Shaping a minibinder for the nucleoid-associated protein DCX21_04910

The starting design is a helical minibinder of 92 residues that rests its first two helices against the nucleoid-associated protein DCX21_04910 from Eubacteriales. All structures and binding effects described here come from computation rather than measurement.

Target sequence: MGKRGGYAGGMPGNMANIMKQAQKMQQKMEETNKSVDEMECSASSGGGAVTAVVNGKREFVSIKISPDAVDPDDVETLEDLVLAAVNEAMKKMEETRSEEMAKVTGGFGGFSGGGFPF

Starting design: SFEEKLPKLIGVFLDLAELFAKVIVNAGPEKREKIKEEFERLFRLAVKLQGGFTPEEQKEAEAFKEVLMRKLEEAVVEEAKKKAAAEGHHHH

A model of the two together, with the target as the first chain:
């Protein structure tokens, strides 16, 4: 019953290896998402008048406001600065998630069209 | 979840209440209501930006506005006391 040909060892082993690599990549992606959830990103607006910090769970960690930015004669500007800082921090968080995922999926030296496994 | 995100948002605004109280005391009584109004508007904006709240959860979060405005008033009183004590100490 022994086989002495490349065929017997090629086809099933290649399929199993591809499935193993797919499962490993899926596990790494899950681990990366959990890691990113704990990361924080910050952004500032108005030259540092407002600084917002969010985490990967989209929770507010802090919002810091310079006392000089609180102007009773121009209340709309502070709202715009807070909006800008929060939106930019959340944008940075999404970019960070994409970058971390790219390290898992498109990492070391692989073919750009090489398909599912690296 | 709402139960995890809301307390963190409230905590952020309790810290901002301390900041706004200092601004109010330094600005004086004629500007106080406008600065308090700004604090309130920022809270409503932050609830909106949080995202992931149902309309009912947004209403519940906005109901904490009254609690936060009370905390702001308490912080203004405490800050005014600190400023008055510092001025009295300066006279001695």
């Amino acid at each position: 019953m022994g086989k002495r040909g490349g065929y017997a060892g090629g086809m099933p082993g290649n399929m199993a290896n591809i499935m193993k690599q797919a499962q490993k990549m899926q596990q790494k992606m899950e681990e990366t998402n959990k890691s990113v959830d704990e990361m924080e990103c910050s952004a500032s607006s108005g030259g540092g008048a407002v600084t917002a910090v969010v985490n990967g769970k989209r929770e507010f960690v802090s919002i810091k406001i310079s006392p000089d930015a609180v102007d009773p004669d121009d209340v709309e500007t502070l709202e715009d600065l807070v909006l800008a800082a929060v939106n930019e921090a959340m944008k940075k968080m999404e970019e960070t998630r994409s970058e971390e995922m790219a390290k898992v999926t498109g990492g070391f030296g692989g073919f750009s069209g090489g398909g599912f496994p690296f | 979840s709402f139960e995890e995100k809301l307390p963190k948002l409230i905590g952020v605004f309790l810290d901002l209440a301390e900041l706004f109280a200092k601004v109010i005391v330094n600005a004086g009584p004629e500007k106080r209501e406008k600065i308090k109004e700004e604090f309130e508007r920022l809270f409503r904006l932050a609830v909106k930006l949080q995202g992931g709240f149902t309309p009912e959860e947004q209403k519940e979060a906005e109901a904490f506005k009254e609690v936060l405005m009370r905390k702001l008033e308490e912080a203004v009183v405490e800050e005014a006391k600190k400023k008055a004590a510092a001025e009295g100490h300066h006279h001695h």

Helix 1 lays L9, V12, L16, L19, F20 and V23 along a hydrophobic track formed by the target's F60, I63, I65, P67 and V70. Helix 2 passes the target's P72 loop, then sets L42, L45 and L49 against a target helix bearing L78, V82, L83 and V86. The binder's K8 and R41 form salt bridges with target E59 and E79, respectively. Each candidate is built on and compared with the reference, the best design so far.

1. What do K8Q, I35L and E38P do to the starting design? Prediction: computed binding goes down. Q8 still touches target E59 but has no charge for the salt bridge, while L35 keeps the contact with target P72. P38 retains target V75 and loses L78. Proline lacks the backbone hydrogen that a helix relies on, so it may also distort helix 2.

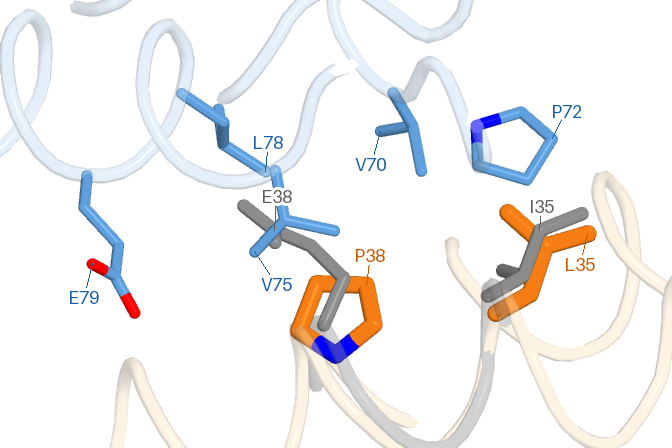
E38P and I35L near target P72, V75 and L78, with old side chains in gray, new ones in orange and target residues in blue. Throughout, dashed lines are the polar contacts of just the one model drawn; a bond that most other predictions lack is treated as absent in the text.

2. How does the design respond to K8G, E38M and A46L? Prediction: the modelled interaction gets stronger, and this candidate becomes the reference. M38 keeps target V75 and L78 and adds V70, D71 and P72, while removing a negative charge from an acidic neighborhood. Where A46 only grazed target F60, L46 nestles against both F60 and I63. The added nonpolar contact plausibly outweighs the loss of K8's salt bridge.

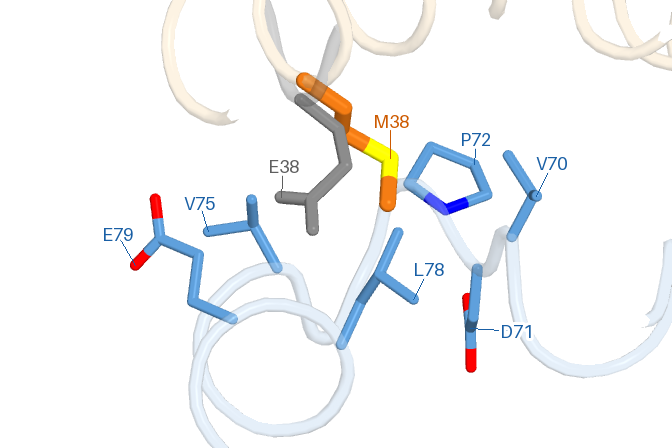
E38M beside target V70, D71, P72, V75 and L78.

3. What follows from K5A, L42M and L46N? Prediction: computed binding drops sharply, and the reference stands. K5 hardly meets the target, but L42 contacts target L78, E79 and V82, and L46 covers target F60 and I63. The candidate has no reliable bound arrangement to inspect. Polar asparagine on a hydrophobic patch is a reasonable suspect.

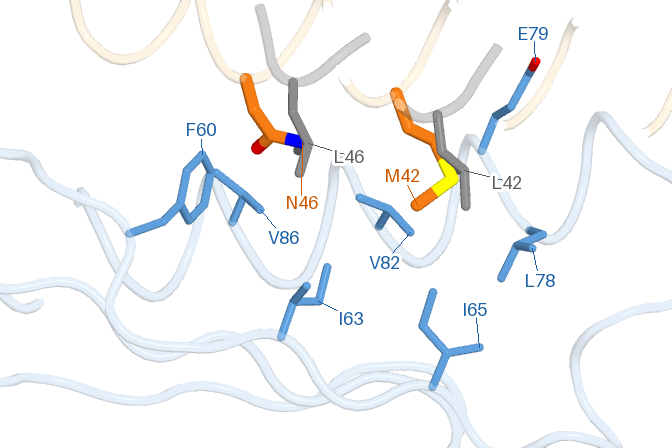
L42M and L46N with target F60, I63, L78 and V82.

4. What happens with L9V, L19F and M38F? Prediction: the candidate underperforms in silico. V9 keeps target F60, and F19 adds target S66 and V70. F38, however, leaves the target's V70, D71 and P72 and picks up E79, while binder L42 loses target L78 and E79. The rigid ring may crowd its neighbor where flexible methionine fits.

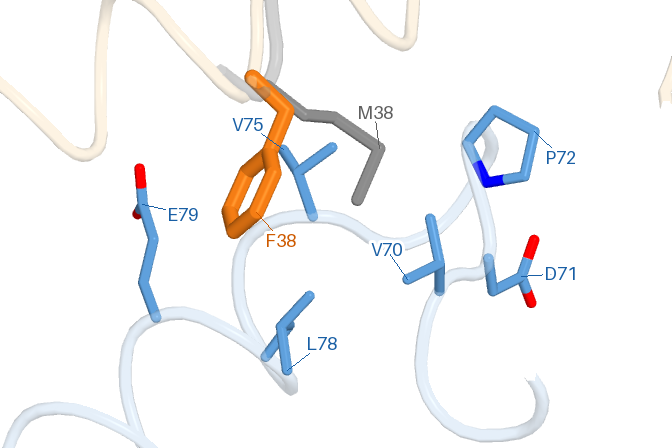
M38F among target V70, P72, V75, L78 and E79.

5. How do K5L, L45R and L49M fare? Prediction: the set is computed to be strongly unfavorable. L5 makes no lasting contact. R45 gains a salt bridge to target E79 but trades V82 for L83, and M49 shifts from target L83 toward N87. Binder L46 also loses target I63, and binder K34 its bridge to target D73. The new charge pair seems a poor exchange for the leucines' fit.

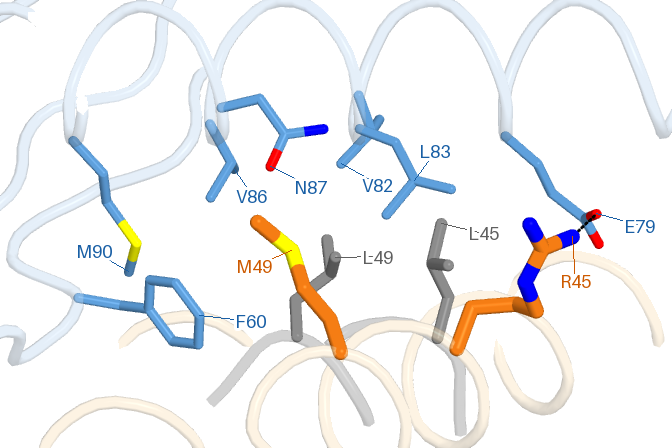
L49M and L45R facing target E79, V82, L83, V86 and N87.

6. What is the effect of K34Q, L45F and Q50E? Prediction: the modelled interaction gets weaker. Q34 gives up the salt bridge to target D73, and E50 loses the hydrogen bond to the backbone of target R58, probably because glutamate lacks glutamine's donor group. F45 keeps the leucine's partners, but binder L42 slips off target L78 and E79.

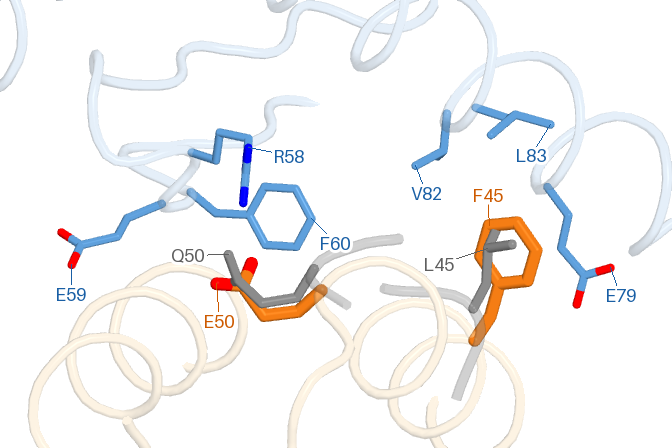
L45F and Q50E with target R58, F60, E79 and V82.

7. Where do L16Y, L45M and L49P lead? Prediction: computed binding falls steeply. In the reference, L16 meets target I65, while L45 and L49 line the target helix from E79 to V86. The candidate cannot be placed with confidence, so its contacts are unknown. Proline may disturb helix 2, and tyrosine may be too large for position 16.

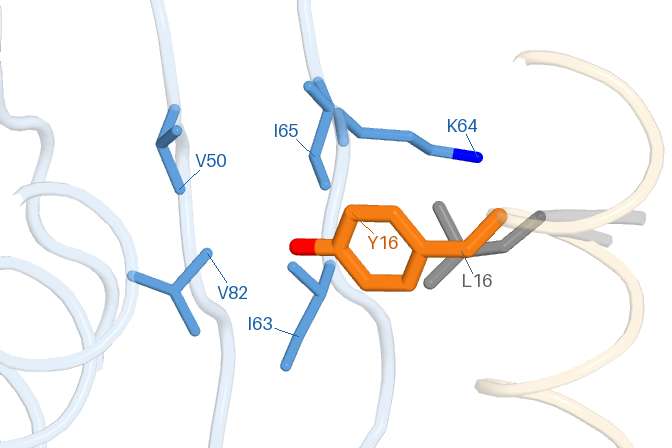
L16Y overlaid on the reference pose, near target I63, I65 and V82.

8. What comes of K5R, L19K and L42F? Prediction: these changes are predicted to impair binding severely, and no dependable pose emerges. Position 5 is peripheral, but L19 normally lies on target I65 and P67, which offer nothing to balance a lysine's charge. Phenylalanine may also overfill the space L42 occupies beside target L78 and V82.

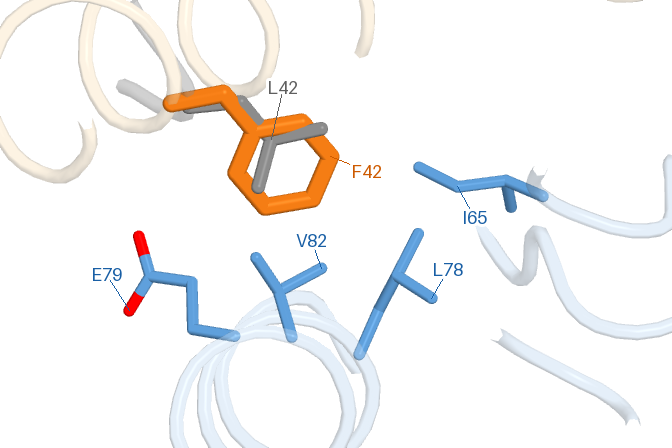
L42F beside target I65, L78, E79 and V82.

9. How about L42Y, L45M and L49E? Prediction: the candidate underperforms by a wide margin in silico. All three replaced leucines face the target helix, and the new binding geometry is uncertain. Glutamate would bring a charge to target L83 and V86, and tyrosine a bulky polar ring to L78 and V82, both likely mismatches.

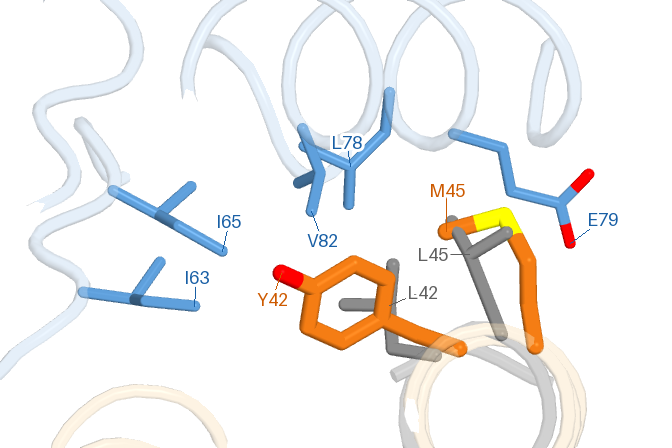
L42Y and L45M overlaid on the reference pose, near target L78, E79 and V82.

10. What do E4S, A27H and I35L bring? Prediction: computed binding goes up, making this the new reference. H27 reaches target P72, which alanine did not, and L35 stays against the same proline. S4, like E4, only brushes target E59, but removes a possible charge repulsion. These effects may compensate for binder M38 losing target V70, D71 and P72.

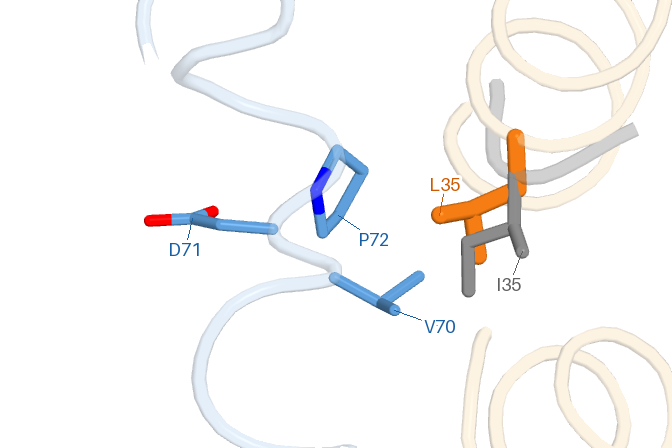
I35L next to target V70, D71 and P72.

11. How do L9E, H27F and L46Y compare with the reference? Prediction: the modelled interaction gets much weaker. F27 preserves the contact with target P72, but E9 nearly abandons target F60, and Y46 keeps F60 while losing I63. Binder Q50 also leaves F60, and binder L49 loses a backbone hydrogen bond to target R58. The likely cost is a broken cluster around F60.

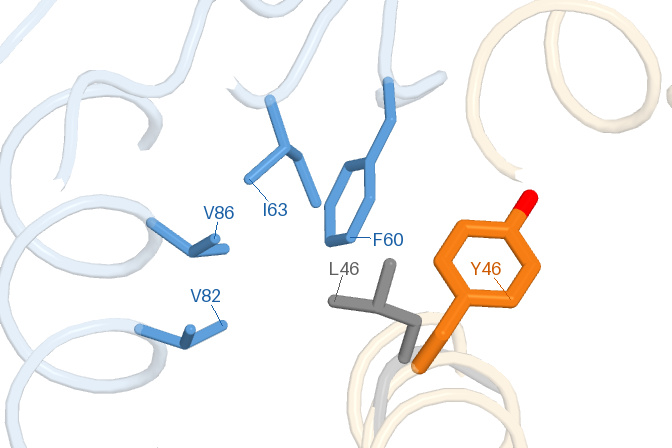
L46Y with target F60, I63, V82 and V86.

12. What results from F20M, L42Y and L46R? Prediction: the combination is computed to be highly unfavorable. The reference has F20 on target V70, L42 on the target helix and L46 on target F60 and I63. With no trustworthy pose for the candidate, the cause is uncertain, though burying arginine against nonpolar side chains is usually costly.

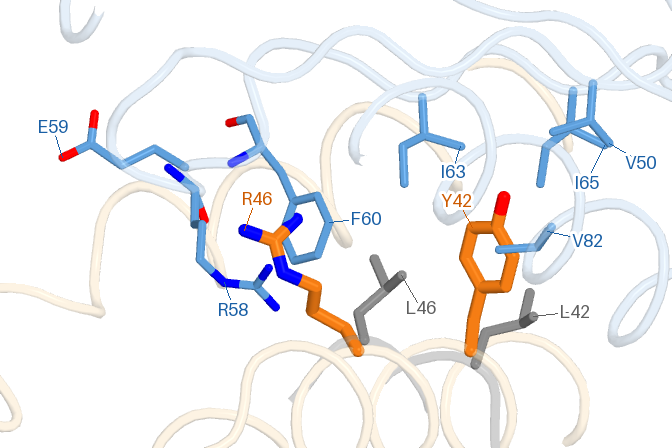
L42Y and L46R overlaid on the reference pose, near target F60, I63, I65 and V82.

13. Do L42I, E66D and H92Q shift the balance? Prediction: computed binding goes down. Binder positions 66 and 92 have no stable target contact before or after, which points toward position 42. Isoleucine keeps target L78 and E79 but loses V82. It branches closer to the backbone than leucine, suggesting that shape matters here as well as hydrophobicity.

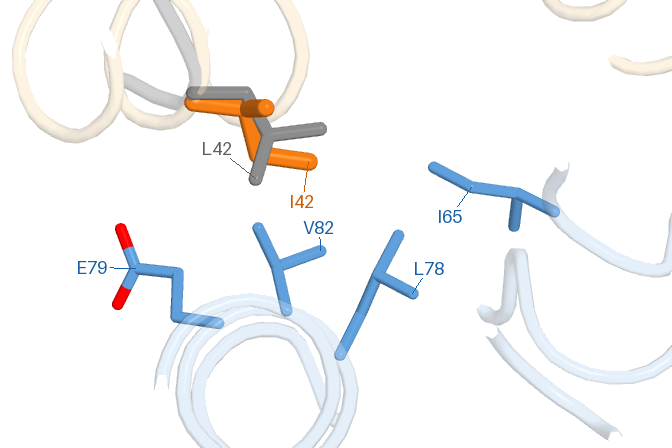
L42I among target I65, L78, E79 and V82.

14. What happens under L19D, F20R and L46A? Prediction: the changes are predicted to impair binding greatly, and the binder's placement is unresolved. Charged residues replace the side chains covering target I65, P67 and V70, while alanine shortens the one reaching target F60 and I63. Both helices probably lose hydrophobic contact.

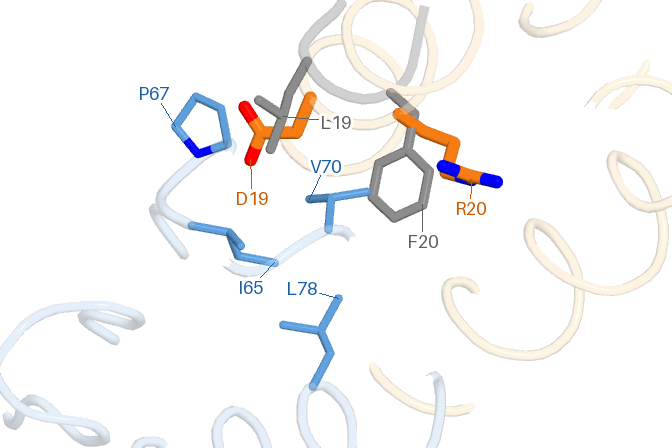
L19D and F20R overlaid on the reference pose, near target I65, P67 and V70.

15. How does the interface take L16W, K34V and L42W? Prediction: the modelled interaction weakens greatly. W16 adds a hydrogen bond to the backbone of target I63 and reaches V82, while W42 trades target V82 for I65. V34 only skims target P72. Binder M38 loses target L78, and binder R41 stops resting on target V75 and E79, so the tryptophans may be displacing their neighbors.

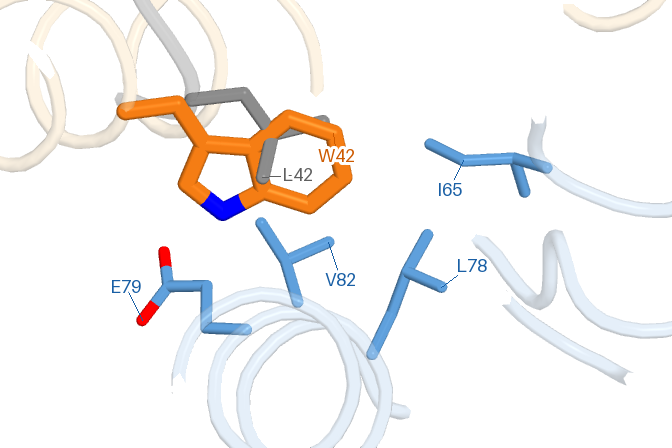
L42W beside target I65, L78, E79 and V82.

16. What do K5A, F13G and F64Q do? Prediction: the candidate outperforms the reference in silico and replaces it. A5 just grazes target R58 and E59, and binder positions 13 and 64 have no persistent contact in either form. Elsewhere, binder V23 gains target P67 and M38 regains target V70, while binder K34, R41 and L42 lose some contact. The contacts do not clearly explain the gain.

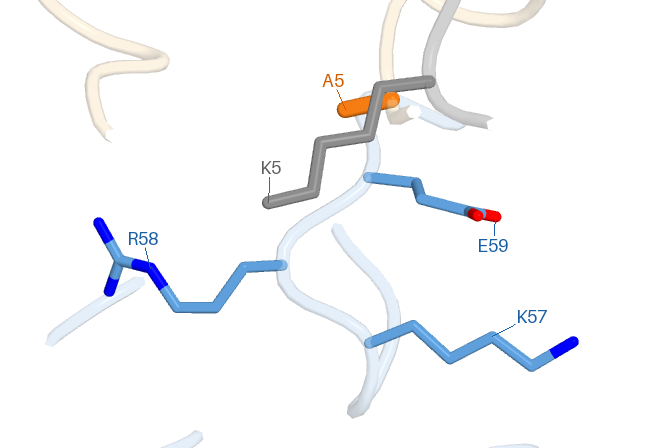
K5A near target K57, R58 and E59.

17. Where do L16K, L19F and F20Y leave the design? Prediction: computed binding goes far down. K16 loses the leucine's hold on target I65, while F19 keeps target I65 and P67. Y20 leaves target V70 for I65 and a hydrogen bond to the I63 backbone. That bond apparently cannot offset a charge in the hydrophobic row of helix 1.

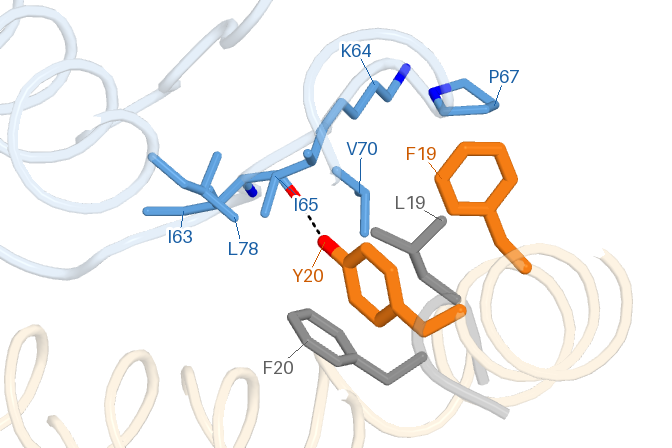
L19F and F20Y with target I63, I65, P67 and V70.

18. What is the outcome of V12M, H27I and L45H? Prediction: the set is computed to be very unfavorable. M12 adds target F60 and I27 keeps target P72, but H45 leaves target E79 and V82 for L83. Binder V23, M38 and R41 lose target P67, V70 and V75, respectively. Histidine may be a poor substitute for leucine against V82.

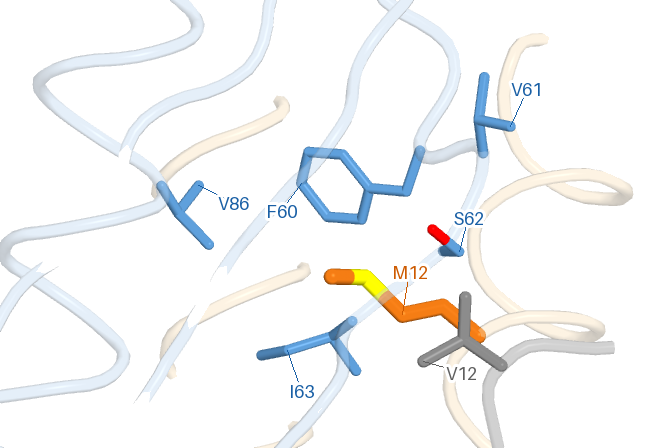
V12M beside target F60, S62 and I63.

Candidate 16 is the best design overall, with a confidently modelled interface and predicted binding far above that of the start. It carries K8G, E38M and A46L from candidate 2, E4S, A27H and I35L from candidate 10, and its own K5A, F13G and F64Q.

Final design: SFESALPGLIGVGLDLAELFAKVIVNHGPEKREKLKEMFERLFRLLVKLQGGFTPEEQKEAEAQKEVLMRKLEEAVVEEAKKKAAAEGHHHH

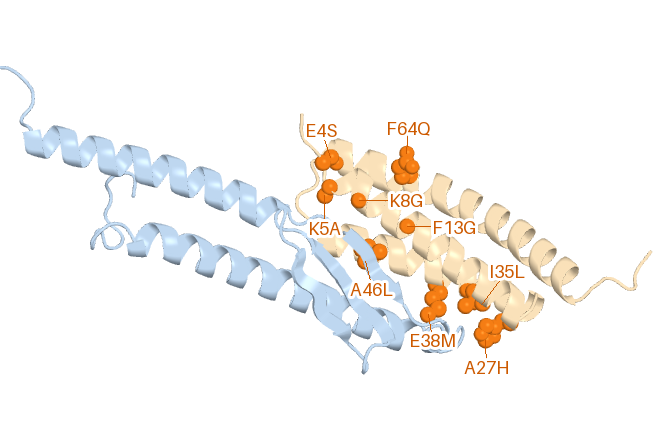
The final complex, with the target in pale blue, the binder in pale orange and side chains that differ from the start as orange spheres.

The predictions favor two rows of closely fitted hydrophobic side chains, although every change came in a group, so individual roles are inferred. On helix 1, L9, V12, L16, L19, F20 and V23 follow the target from F60 to V70. On helix 2, they favor leucine at 42, 45 and 49 against target V82, L83 and V86, leucine at 46 over target F60 and I63, and flexible methionine at 38 beside target V75 and L78.

Around this core, the favored design surrounds target P72 with H27, K31 and L35. It offers K31 and K34 to target D73, R41 to target E79, and Q50 as a hydrogen bond partner for the target's R58 backbone. The predictions argue against charged or polar residues in the hydrophobic rows, proline in helix 2, and aromatic rings in place of the core leucines. An extra contact or hydrogen bond is not expected to help if it pushes neighboring side chains off the target.